The surface this binder covers is mostly loops, edged by a few helices, on an esterase from Leeia. It offers hydrophobic side chains, exposed backbone and a scattering of histidines and charged groups. The binder is a 121-residue nanobody, and every mutation is made in it. Structures and binding effects alike come from calculation, with no measurement behind them.

The target sequence: MMMAANRLFIFLHGVGDSAAGMRGFANHFAAQFPDVAIEVPDGTLPMGPHGGRQWFPIQGVTEENRPSRVAEGLPAVVSLIKAAQAKYQVAAKDTVLIGFSQGTIMSLATVVAHPELVGAVIGFSGRFAELPSSISTETKIHLLHGEADPVMPVMLAKQAYAQLQSLGASVTLDTEPGVAHHIGAGLFQKAIGYLTV

The starting nanobody: QVQLVESGGGLVQAGGSLRLSCAASGFNVIYGLVYWYRQAPGKEREWVAAITSSFGSTRYADSVKGRFTISRDNAKNTVYLQMNSLKPEDTAVYYCNVLVLRPGGTLEEYWGQGTQVTVSA

Modelled complex:
């Protein structure tokens, strides 16, 4: 029989990007973890004529409507996770979501609403749409954030971290000076470290 | 305030080249979703090229693929459209368009005033 992958990494890109745009980043992880299945889906919604994708409609988003837009987008993200798990024959505990920006928002919302669906989140440059009132203590959550991020101010990651800690979550927060809304080399190395076990 | 200033347009013979610039202020282009559009007389505005990822990925409309290159210079906070092998059908006003992600992850859209490109036979 063909050998099953020991883990599954699912990469959720930022708003206006695509599977193709995220593939190069995902390949850096594939190079470090040759026995891991890699899934890089397109965002579930179109975004204009240019082929960019999104996970929930970003146009007209507000603090007040973001939770409902995320909730409406979540079933499609859950479906692609389950499809990837079935495709690669990888259990929930061995599934890792690796998000950037909007992809991190969806990754965090996934583990709040579906605590059994994945084993870990590597969340770059994101936020909660709504801070959670409960979280599984079994899910490993790693928040990685640039201190100079003008899109997702680092205080959003610090607030997420504090809330998750108060709930007893398995959570880390790593920040990097001089990094804005992108993945700094130091944060990438931290993510690799968390996945090396 | 976000401002976009296009430059580099002009009259060029078919087969020639031009480089358009979109100088941005009020946000950092590396973290914006930046597009070039064009509008020929009597036609609807059409998308031409995109540079939209923190990973630097680019996309092109089929009509310009292989001839146009979008790029950015972070030090100058400027996005470029290198247009090679120009054809009379490339004649249009070219617009820089940006979707700026604001604190908290909200989106605002901005357009430049445009720059005329005219390609003579």
């Amino acid at each position: 029989m063909m050998m099953a992958a020991n883990r599954l990494f699912i990469f959720l890109h930022g708003v206006g990007d695509s599977a193709a745009g995220m593939r190069g980043f995902a390949n850096h992880f594939a190079a470090q973890f040759p026995d891991v299945a890699i899934e890089v889906p397109d965002g579930t919604l179109p975004m204009g004529p240019h082929g960019g994708r999104q996970w929930f409609p970003i146009q007209g988003v507000t603090e007040e409507n973001r939770p409902s837009r995320v909730a409406e987008g979540l079933p499609a993200v859950v479906s692609l996770i389950k499809a990837a798990q079935a495709k690669y024959q990888v259990a929930a505990k061995d599934t890792v979501l690796i998000g950037f920006s909007q992809g991190t928002i969806m990754s965090l919302a996934t583990v709040v609403a579906h605590p059994e669906l994945v084993g870990a989140v590597i969340g770059f440059s994101g936020r909660f749409a709504e801070l959670p009132s409960s979280i599984s203590t079994e899910t490993k959550i790693h928040l990685l954030h640039g201190e100079a991020d003008p899109v997702m101010p680092v205080m959003l990651a610090k607030q997420a971290y504090a809330q998750l800690q108060s709930l007893g979550a398995s959570v880390t927060l790593d920040t990097e000076p001089g990094v804005a809304h992108h993945i700094g080399a130091g944060l990438f190395q931290k993510a690799i470290g968390y996945l090396t076990v | 305030q976000v401002q976009l200033v296009e430059s580099g347009g002009g009259l060029v013979q078919a087969g020639g080249s031009l480089r358009l610039s979109c100088a941005a202020s009020g946000f950092n282009v590396i973290y914006g979703l930046v597009y070039w559009y064009r509008q020929a007389p009597g036609k609807e505005r059409e998308w031409v090229a995109a540079i939209t990822s923190s990973f630097g990925s680019t996309r092109y409309a089929d009509s310009v693929k292989g001839r146009f290159t979008i790029s950015r210079d972070n030090a100058k906070n400027t996005v470029y459209l290198q247009m090679n092998s120009l054809k009379p059908e490339d004649t249009a006003v070219y617009y820089c368009n940006v979707l700026v992600l604001r604190p908290g992850g909200t989106l605002e859209e901005y357009w430049g005033q445009g720059t005329q490109v005219t390609v003579s036979a």

We number sequentially along each chain, without an antibody numbering scheme. At the outset, the binder's CDR1 and framework meet target Pro49 and His50, with CDR1 also reaching Ala180 and His181. CDR2 lies by the target's Gly16, Asp17 and Phe25, and CDR3 by its Ile58, Arg66 and Val151.

We begin in CDR1 with Leu33Asn, and predicted binding is reduced. The leucine only grazes target Val15, Gly16 and Met47, and asparagine keeps just the first two, gaining no hydrogen bond for its amide. Binder Thr52 also loses its hydrogen bond to the target's Gly16 backbone. An unsatisfied polar group may be the cost.

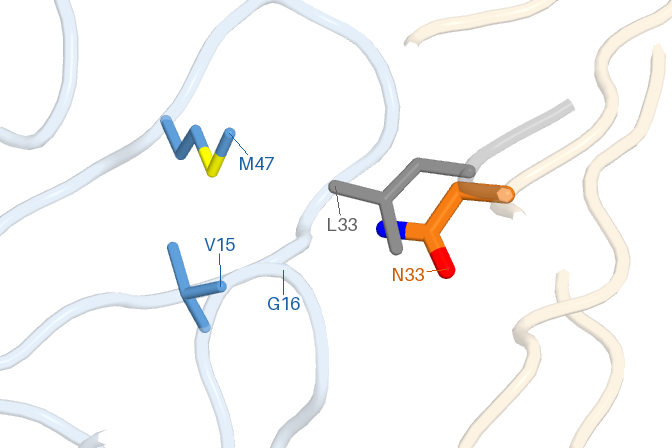
Leu33Asn beside target Val15, Gly16 and Met47, with the old side chain gray, the new one orange and the target's residues blue. The close-ups each come from a single predicted structure, whose polar contacts are dashed; the discussion ignores those that don't recur across predictions.

With Leu33Phe, predicted binding is greatly reduced. The ring presses against target Val15, Gly16 and Met47, but the binder's Thr52 again loses its bond, and its Ser54 leaves target His182. The extra bulk probably displaces the neighboring loop, so more contact at one position need not mean a better fit.

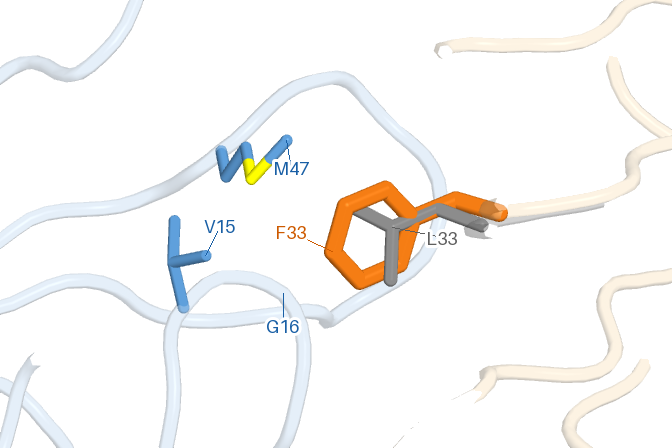
Leu33Phe with target Val15, Gly16 and Met47.

Tyr35Ile, also in CDR1, sharply reduces predicted binding. The tyrosine lies against target His50 and hydrogen-bonds to it. Isoleucine keeps only the nonpolar contact, and the bond from binder Thr52 disappears too. A short, branched side chain seems a poor substitute for a ring beside this histidine.

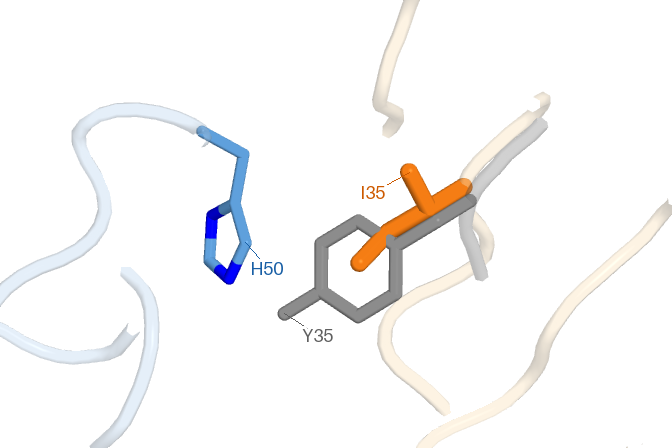
Tyr35Ile next to target His50.

In CDR2, Ser54Met + Phe55Gln + Arg59Lys leaves predicted binding far weaker. Originally, the serine touches target His182, the phenylalanine rests on Phe25 and Ile183, and the arginine bonds to the backbone of Gly16 and His50. The variant cannot be placed reliably on the target, so we have no new contacts to read and cannot single out a cause.

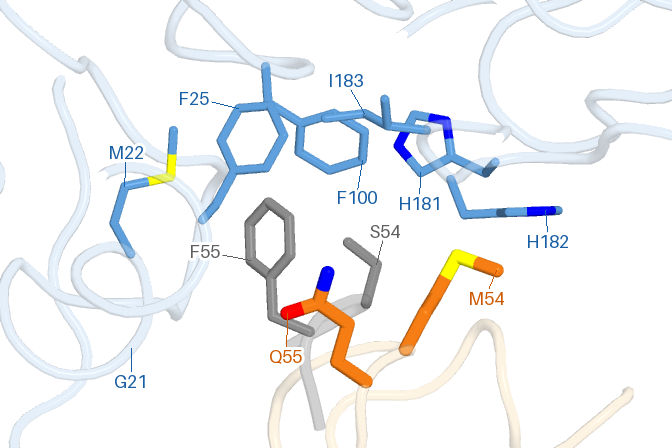
Phe55Gln and Ser54Met among target Met22, Phe25, Phe100, His182 and Ile183.

Gly32Ala improves predicted binding and becomes the running best. Neither residue makes a lasting contact with the target, so the contacts at this position do not explain the gain. Alanine restricts the backbone more than glycine does, and it may steady CDR1 in a useful shape.

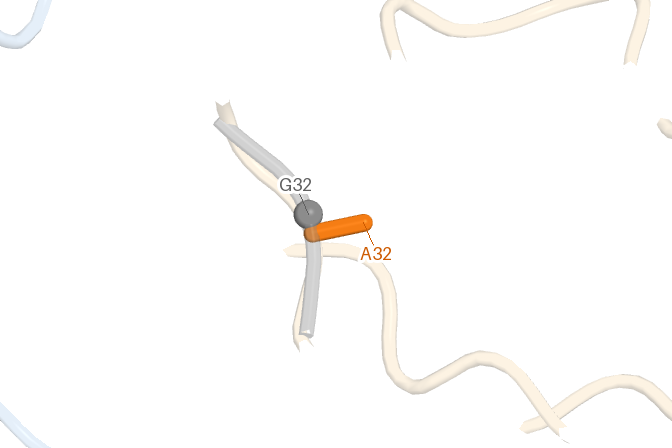
Gly32Ala, with no target residue close enough to be drawn.

Next door, Tyr31Asp reduces predicted binding. In the running best, the tyrosine spreads across target Pro150, Ala180 and His181. Aspartate keeps Pro150 and bonds to the His181 backbone, but gives up the rest, while binder Leu33 loses touch with target Met47. One hydrogen bond apparently does not repay the loss of a broad ring.

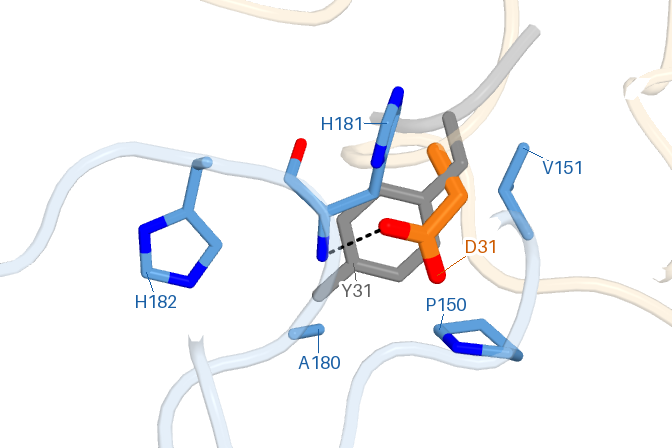
Tyr31Asp near target Pro150, Ala180 and His181.

For Tyr31Phe + Tyr35Glu + Gly105Asn, the reduction in predicted binding is large. The mutations remove the hydroxyl from the ring at position 31, put a charge in place of the ring beside target His50, and enlarge a CDR3 glycine whose backbone bonds to target Val151. No dependable model of the complex emerges, and their effects cannot be separated.

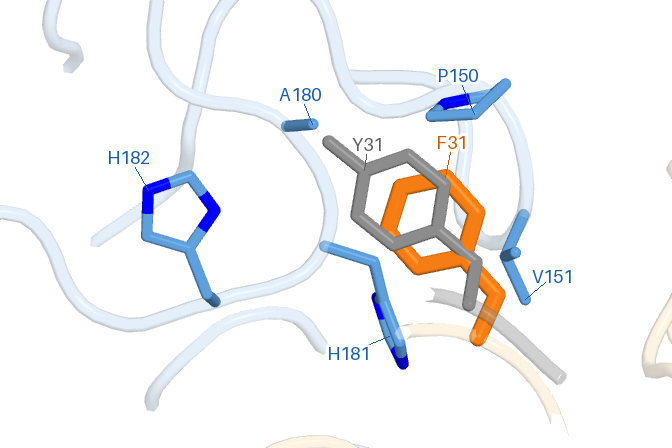
Tyr31Phe with target Pro150, Val151, Ala180, His181 and His182.

Tyr31Ile + Tyr35Phe + Gly104Thr reduces predicted binding steeply. Isoleucine touches target Pro150 and Val151 but abandons Ala180 and His181, and phenylalanine meets His50 without a hydrogen bond. In CDR3, the backbone of binder Gly104 bonds to target Arg66, Arg127 and Val151. With threonine those bonds vanish, as does the one from binder Gly105. A branched side chain may disrupt this turn, though the other mutations could contribute.

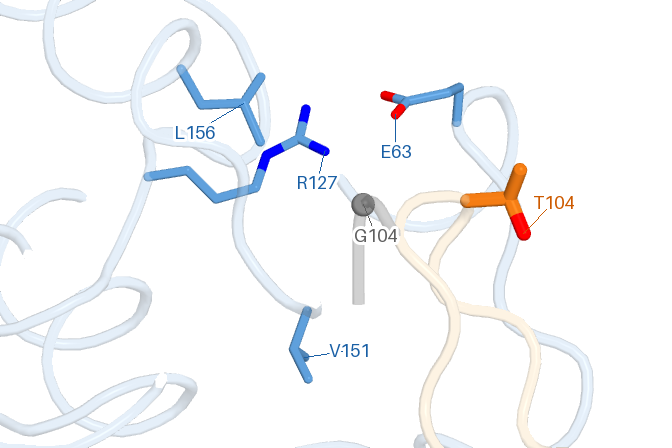
Gly104Thr amid target Glu63, Arg127, Val151 and Leu156.

Arg59Lys + Leu101Phe + Gly105Arg gives greatly reduced predicted binding and no trustworthy binding geometry. Before the change, binder Arg59 bonds to target backbone, Leu101 sits against the target's Val15 and Val151, and Gly105 pairs with the Val151 backbone. Crowding in CDR3, or a new positive charge near target Arg66, could be responsible, but neither is tested alone.

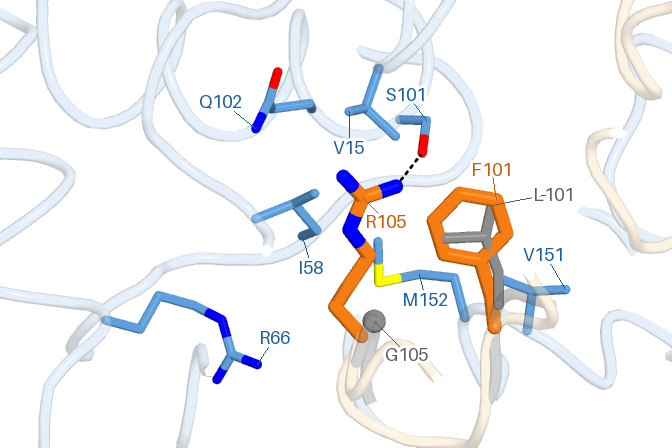
Gly105Arg and Leu101Phe with target Val15, Ile58, Arg66, Gln102, Val151 and Met152.

Thr106Ile leaves predicted binding essentially unchanged, so we keep the threonine. Both branched side chains lean on target Val61, and binder Leu107 picks up target Gln59 to no evident benefit. This CDR3 position seems indifferent to the hydroxyl.

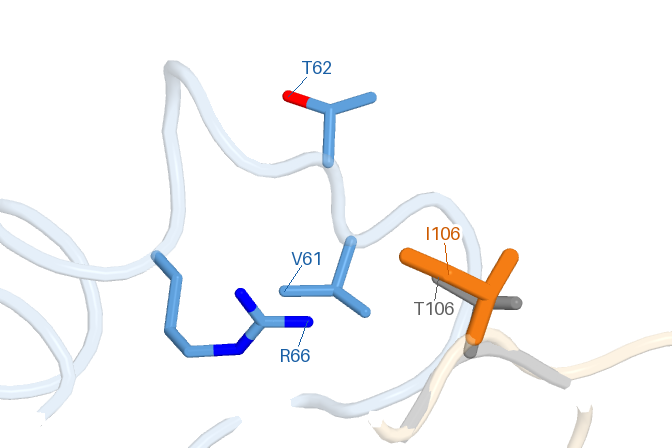
Thr106Ile beside target Val61, Thr62 and Arg66.

Under Tyr35Phe + Ser53Arg + Phe55Leu, predicted binding is heavily reduced. The original residues supply a hydrogen bond to target His50, another to Asp17, and a ring against Met22, Phe25 and Ile183. Arginine might look a natural partner for that aspartate, but it needs far more room than serine. The variant's placement is too uncertain to tell which mutation matters.

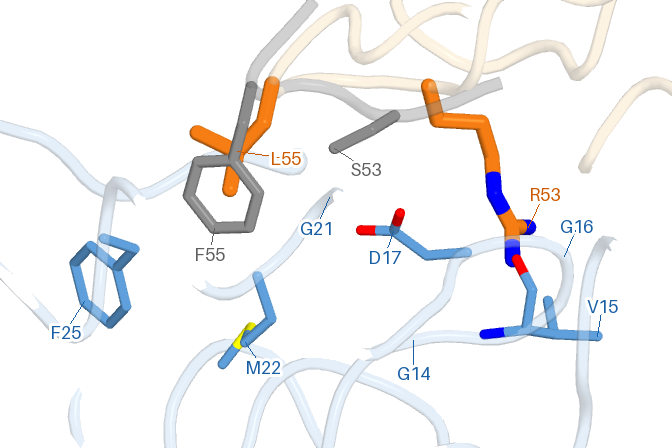
Phe55Leu and Ser53Arg, laid onto the earlier design's pose, near target Gly16, Asp17, Met22 and Phe25.

With Thr52Val in CDR2, predicted binding is improved, and valine joins Ala32 in the running best. Threonine's hydrogen bond to the target's Gly16 backbone gives way to close contact with Asp17. The side chains have nearly the same shape, so perhaps the bond never repaid the cost of stripping water from the hydroxyl. Its loss in earlier variants is therefore unlikely to explain their results by itself.

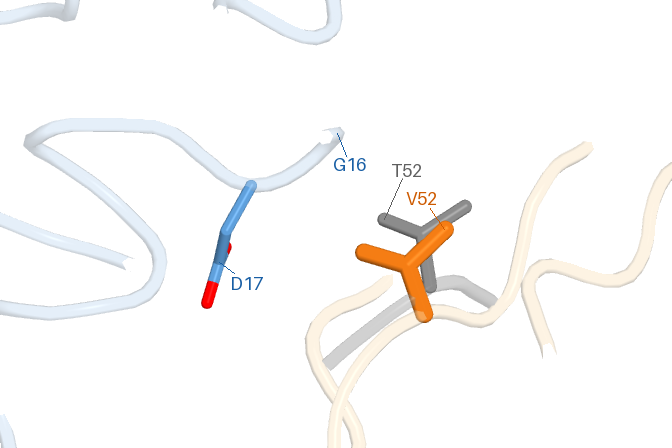
Thr52Val next to target Gly16 and Asp17.

Phe55Tyr + Arg102Ser + Pro103Ala reduces predicted binding. Tyrosine keeps target Met22 and Phe25 and bonds to Asp17, but leaves Ile183, while binder Ser53 loses its own bond to Asp17. In CDR3, position 102 only skims the target either way, alanine loosens the proline's contact with target Pro153, and binder Leu101 leaves target Val15. The cost could lie in either loop.

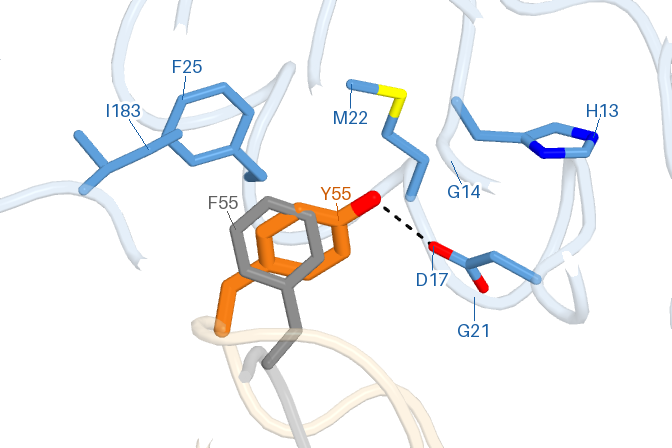
Phe55Tyr among target Asp17, Gly21, Met22, Phe25 and Ile183.

Arg59Met makes no clear difference to predicted binding, and arginine stays. By now it bonds to the target's His50 backbone and rests on Gly51. Methionine trades the bond for wider contact with Asp17, Gly51 and Gly52, while binder Tyr37 loses target Pro49. The exchange looks roughly even, suggesting that the positive charge is dispensable.

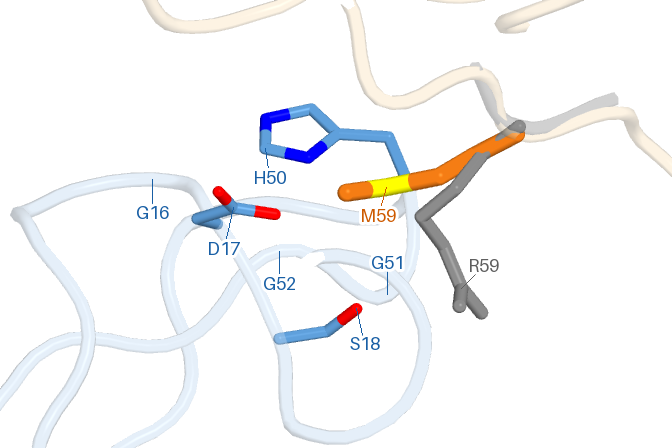
Arg59Met with target Asp17, His50, Gly51 and Gly52.

Leu33Asn + Gly105Leu + Leu107Ala improves predicted binding, and all three mutations enter the running best. Leu105 keeps the backbone bond to target Val151, adds one to Arg66, and sets its side chain against Ile58, Gln102 and Met152. Ala107 still touches target Ile58, and its smaller size may make room for the new leucine. Asn33, unfavorable alone earlier, now bonds to the target's Val15 backbone. Binder Ser54 replaces Ser53 in bonding to target Asp17, and binder Tyr35 loses its hydrogen bond. The newly filled hydrophobic site is an attractive explanation, but the credit belongs to the combination.

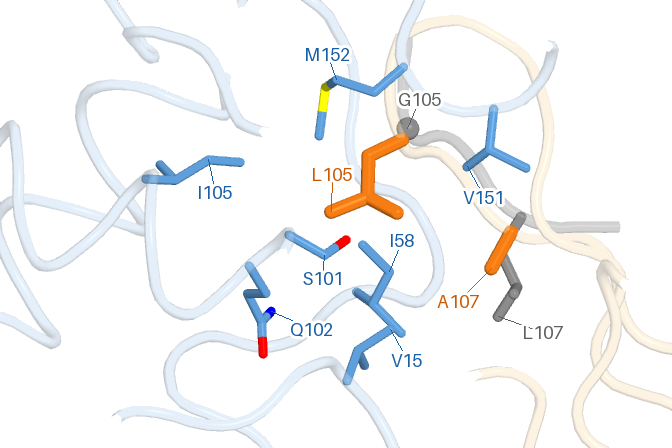
Gly105Leu and Leu107Ala with target Ile58, Gln102, Val151 and Met152.

Predicted binding is reduced by Phe55Met + Gly104Arg + Leu105Ile. Methionine exchanges target Met22, Phe25 and Ile183 for Phe100. Arginine forms a salt bridge with target Glu63, but brings its charge close to Arg127 and loses the backbone bond to that residue. Isoleucine holds target Val151 and Met152 while releasing Ile58 and Gln102. Any of these losses might outweigh the salt bridge.

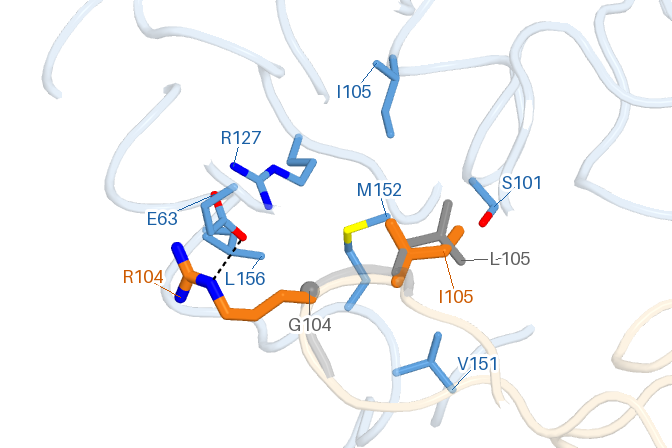
Leu105Ile and Gly104Arg among target Glu63, Arg127, Val151, Met152 and Leu156.

Leu105Val on its own also reduces predicted binding. Like isoleucine, valine touches target Val151 and Met152 but misses Ile58 and Gln102, and it loses the backbone bond to Val151 as well. Leucine branches farther from the backbone, which probably lets it reach across the site without disturbing the loop.

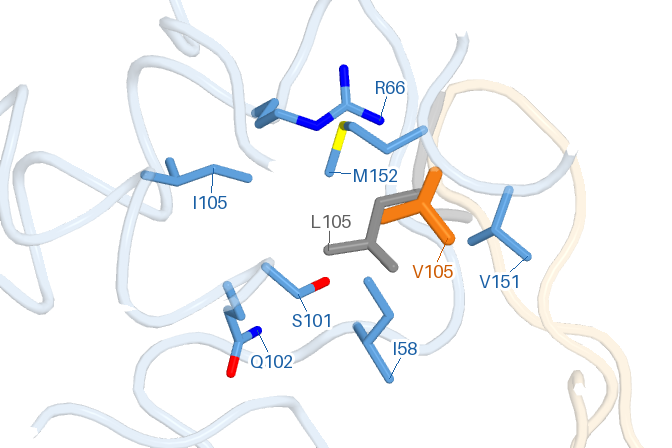
Leu105Val with target Ile58, Arg66, Gln102, Val151 and Met152.

The best design overall carries Gly32Ala + Leu33Asn + Thr52Val + Gly105Leu + Leu107Ala. Its predicted binding is greatly improved over the start, and its interface is modelled with confidence.

Its sequence: QVQLVESGGGLVQAGGSLRLSCAASGFNVIYANVYWYRQAPGKEREWVAAIVSSFGSTRYADSVKGRFTISRDNAKNTVYLQMNSLKPEDTAVYYCNVLVLRPGLTAEEYWGQGTQVTVSA

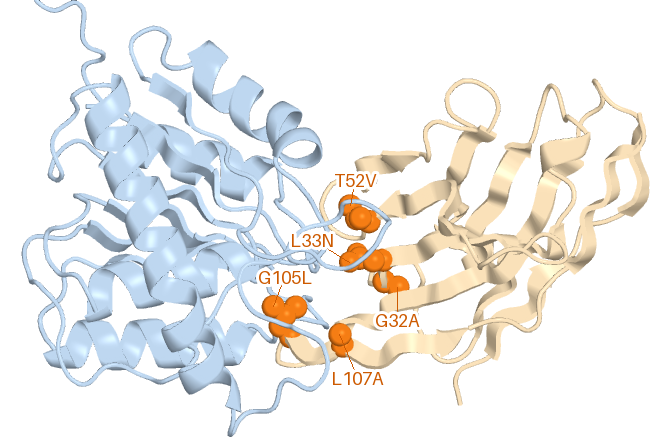
The whole final complex, with the target pale blue, the binder pale orange and the side chains that differ from the start as orange spheres.

So what does this target want? The predictions favor a CDR3 whose backbone bonds to target Arg66, Arg127 and Val151, with glycine at binder position 104 and leucine at 105 reaching target Ile58, Gln102 and Met152. That leucine comes in company with Ala107 and Asn33. They favor tyrosine at binder position 31, over target Pro150, Ala180 and His181, and at 35 against His50, where the ring appears to matter more than its hydrogen bond. Binder Phe55 stays against target Met22, Phe25 and Ile183, although its replacements are only tested in combinations.

Around these anchors, the predictions favor alanine at binder position 32 and valine at 52, with nearby serines bonding to target Asp17. Position 59 tolerates methionine, and 106 isoleucine. They argue against a bulky ring at 33, aspartate at 31, isoleucine at 35 and valine at 105, and more tentatively against any side chain at 104. On this surface, an added hydrogen bond or salt bridge is not enough to improve predicted binding when the fit around it suffers.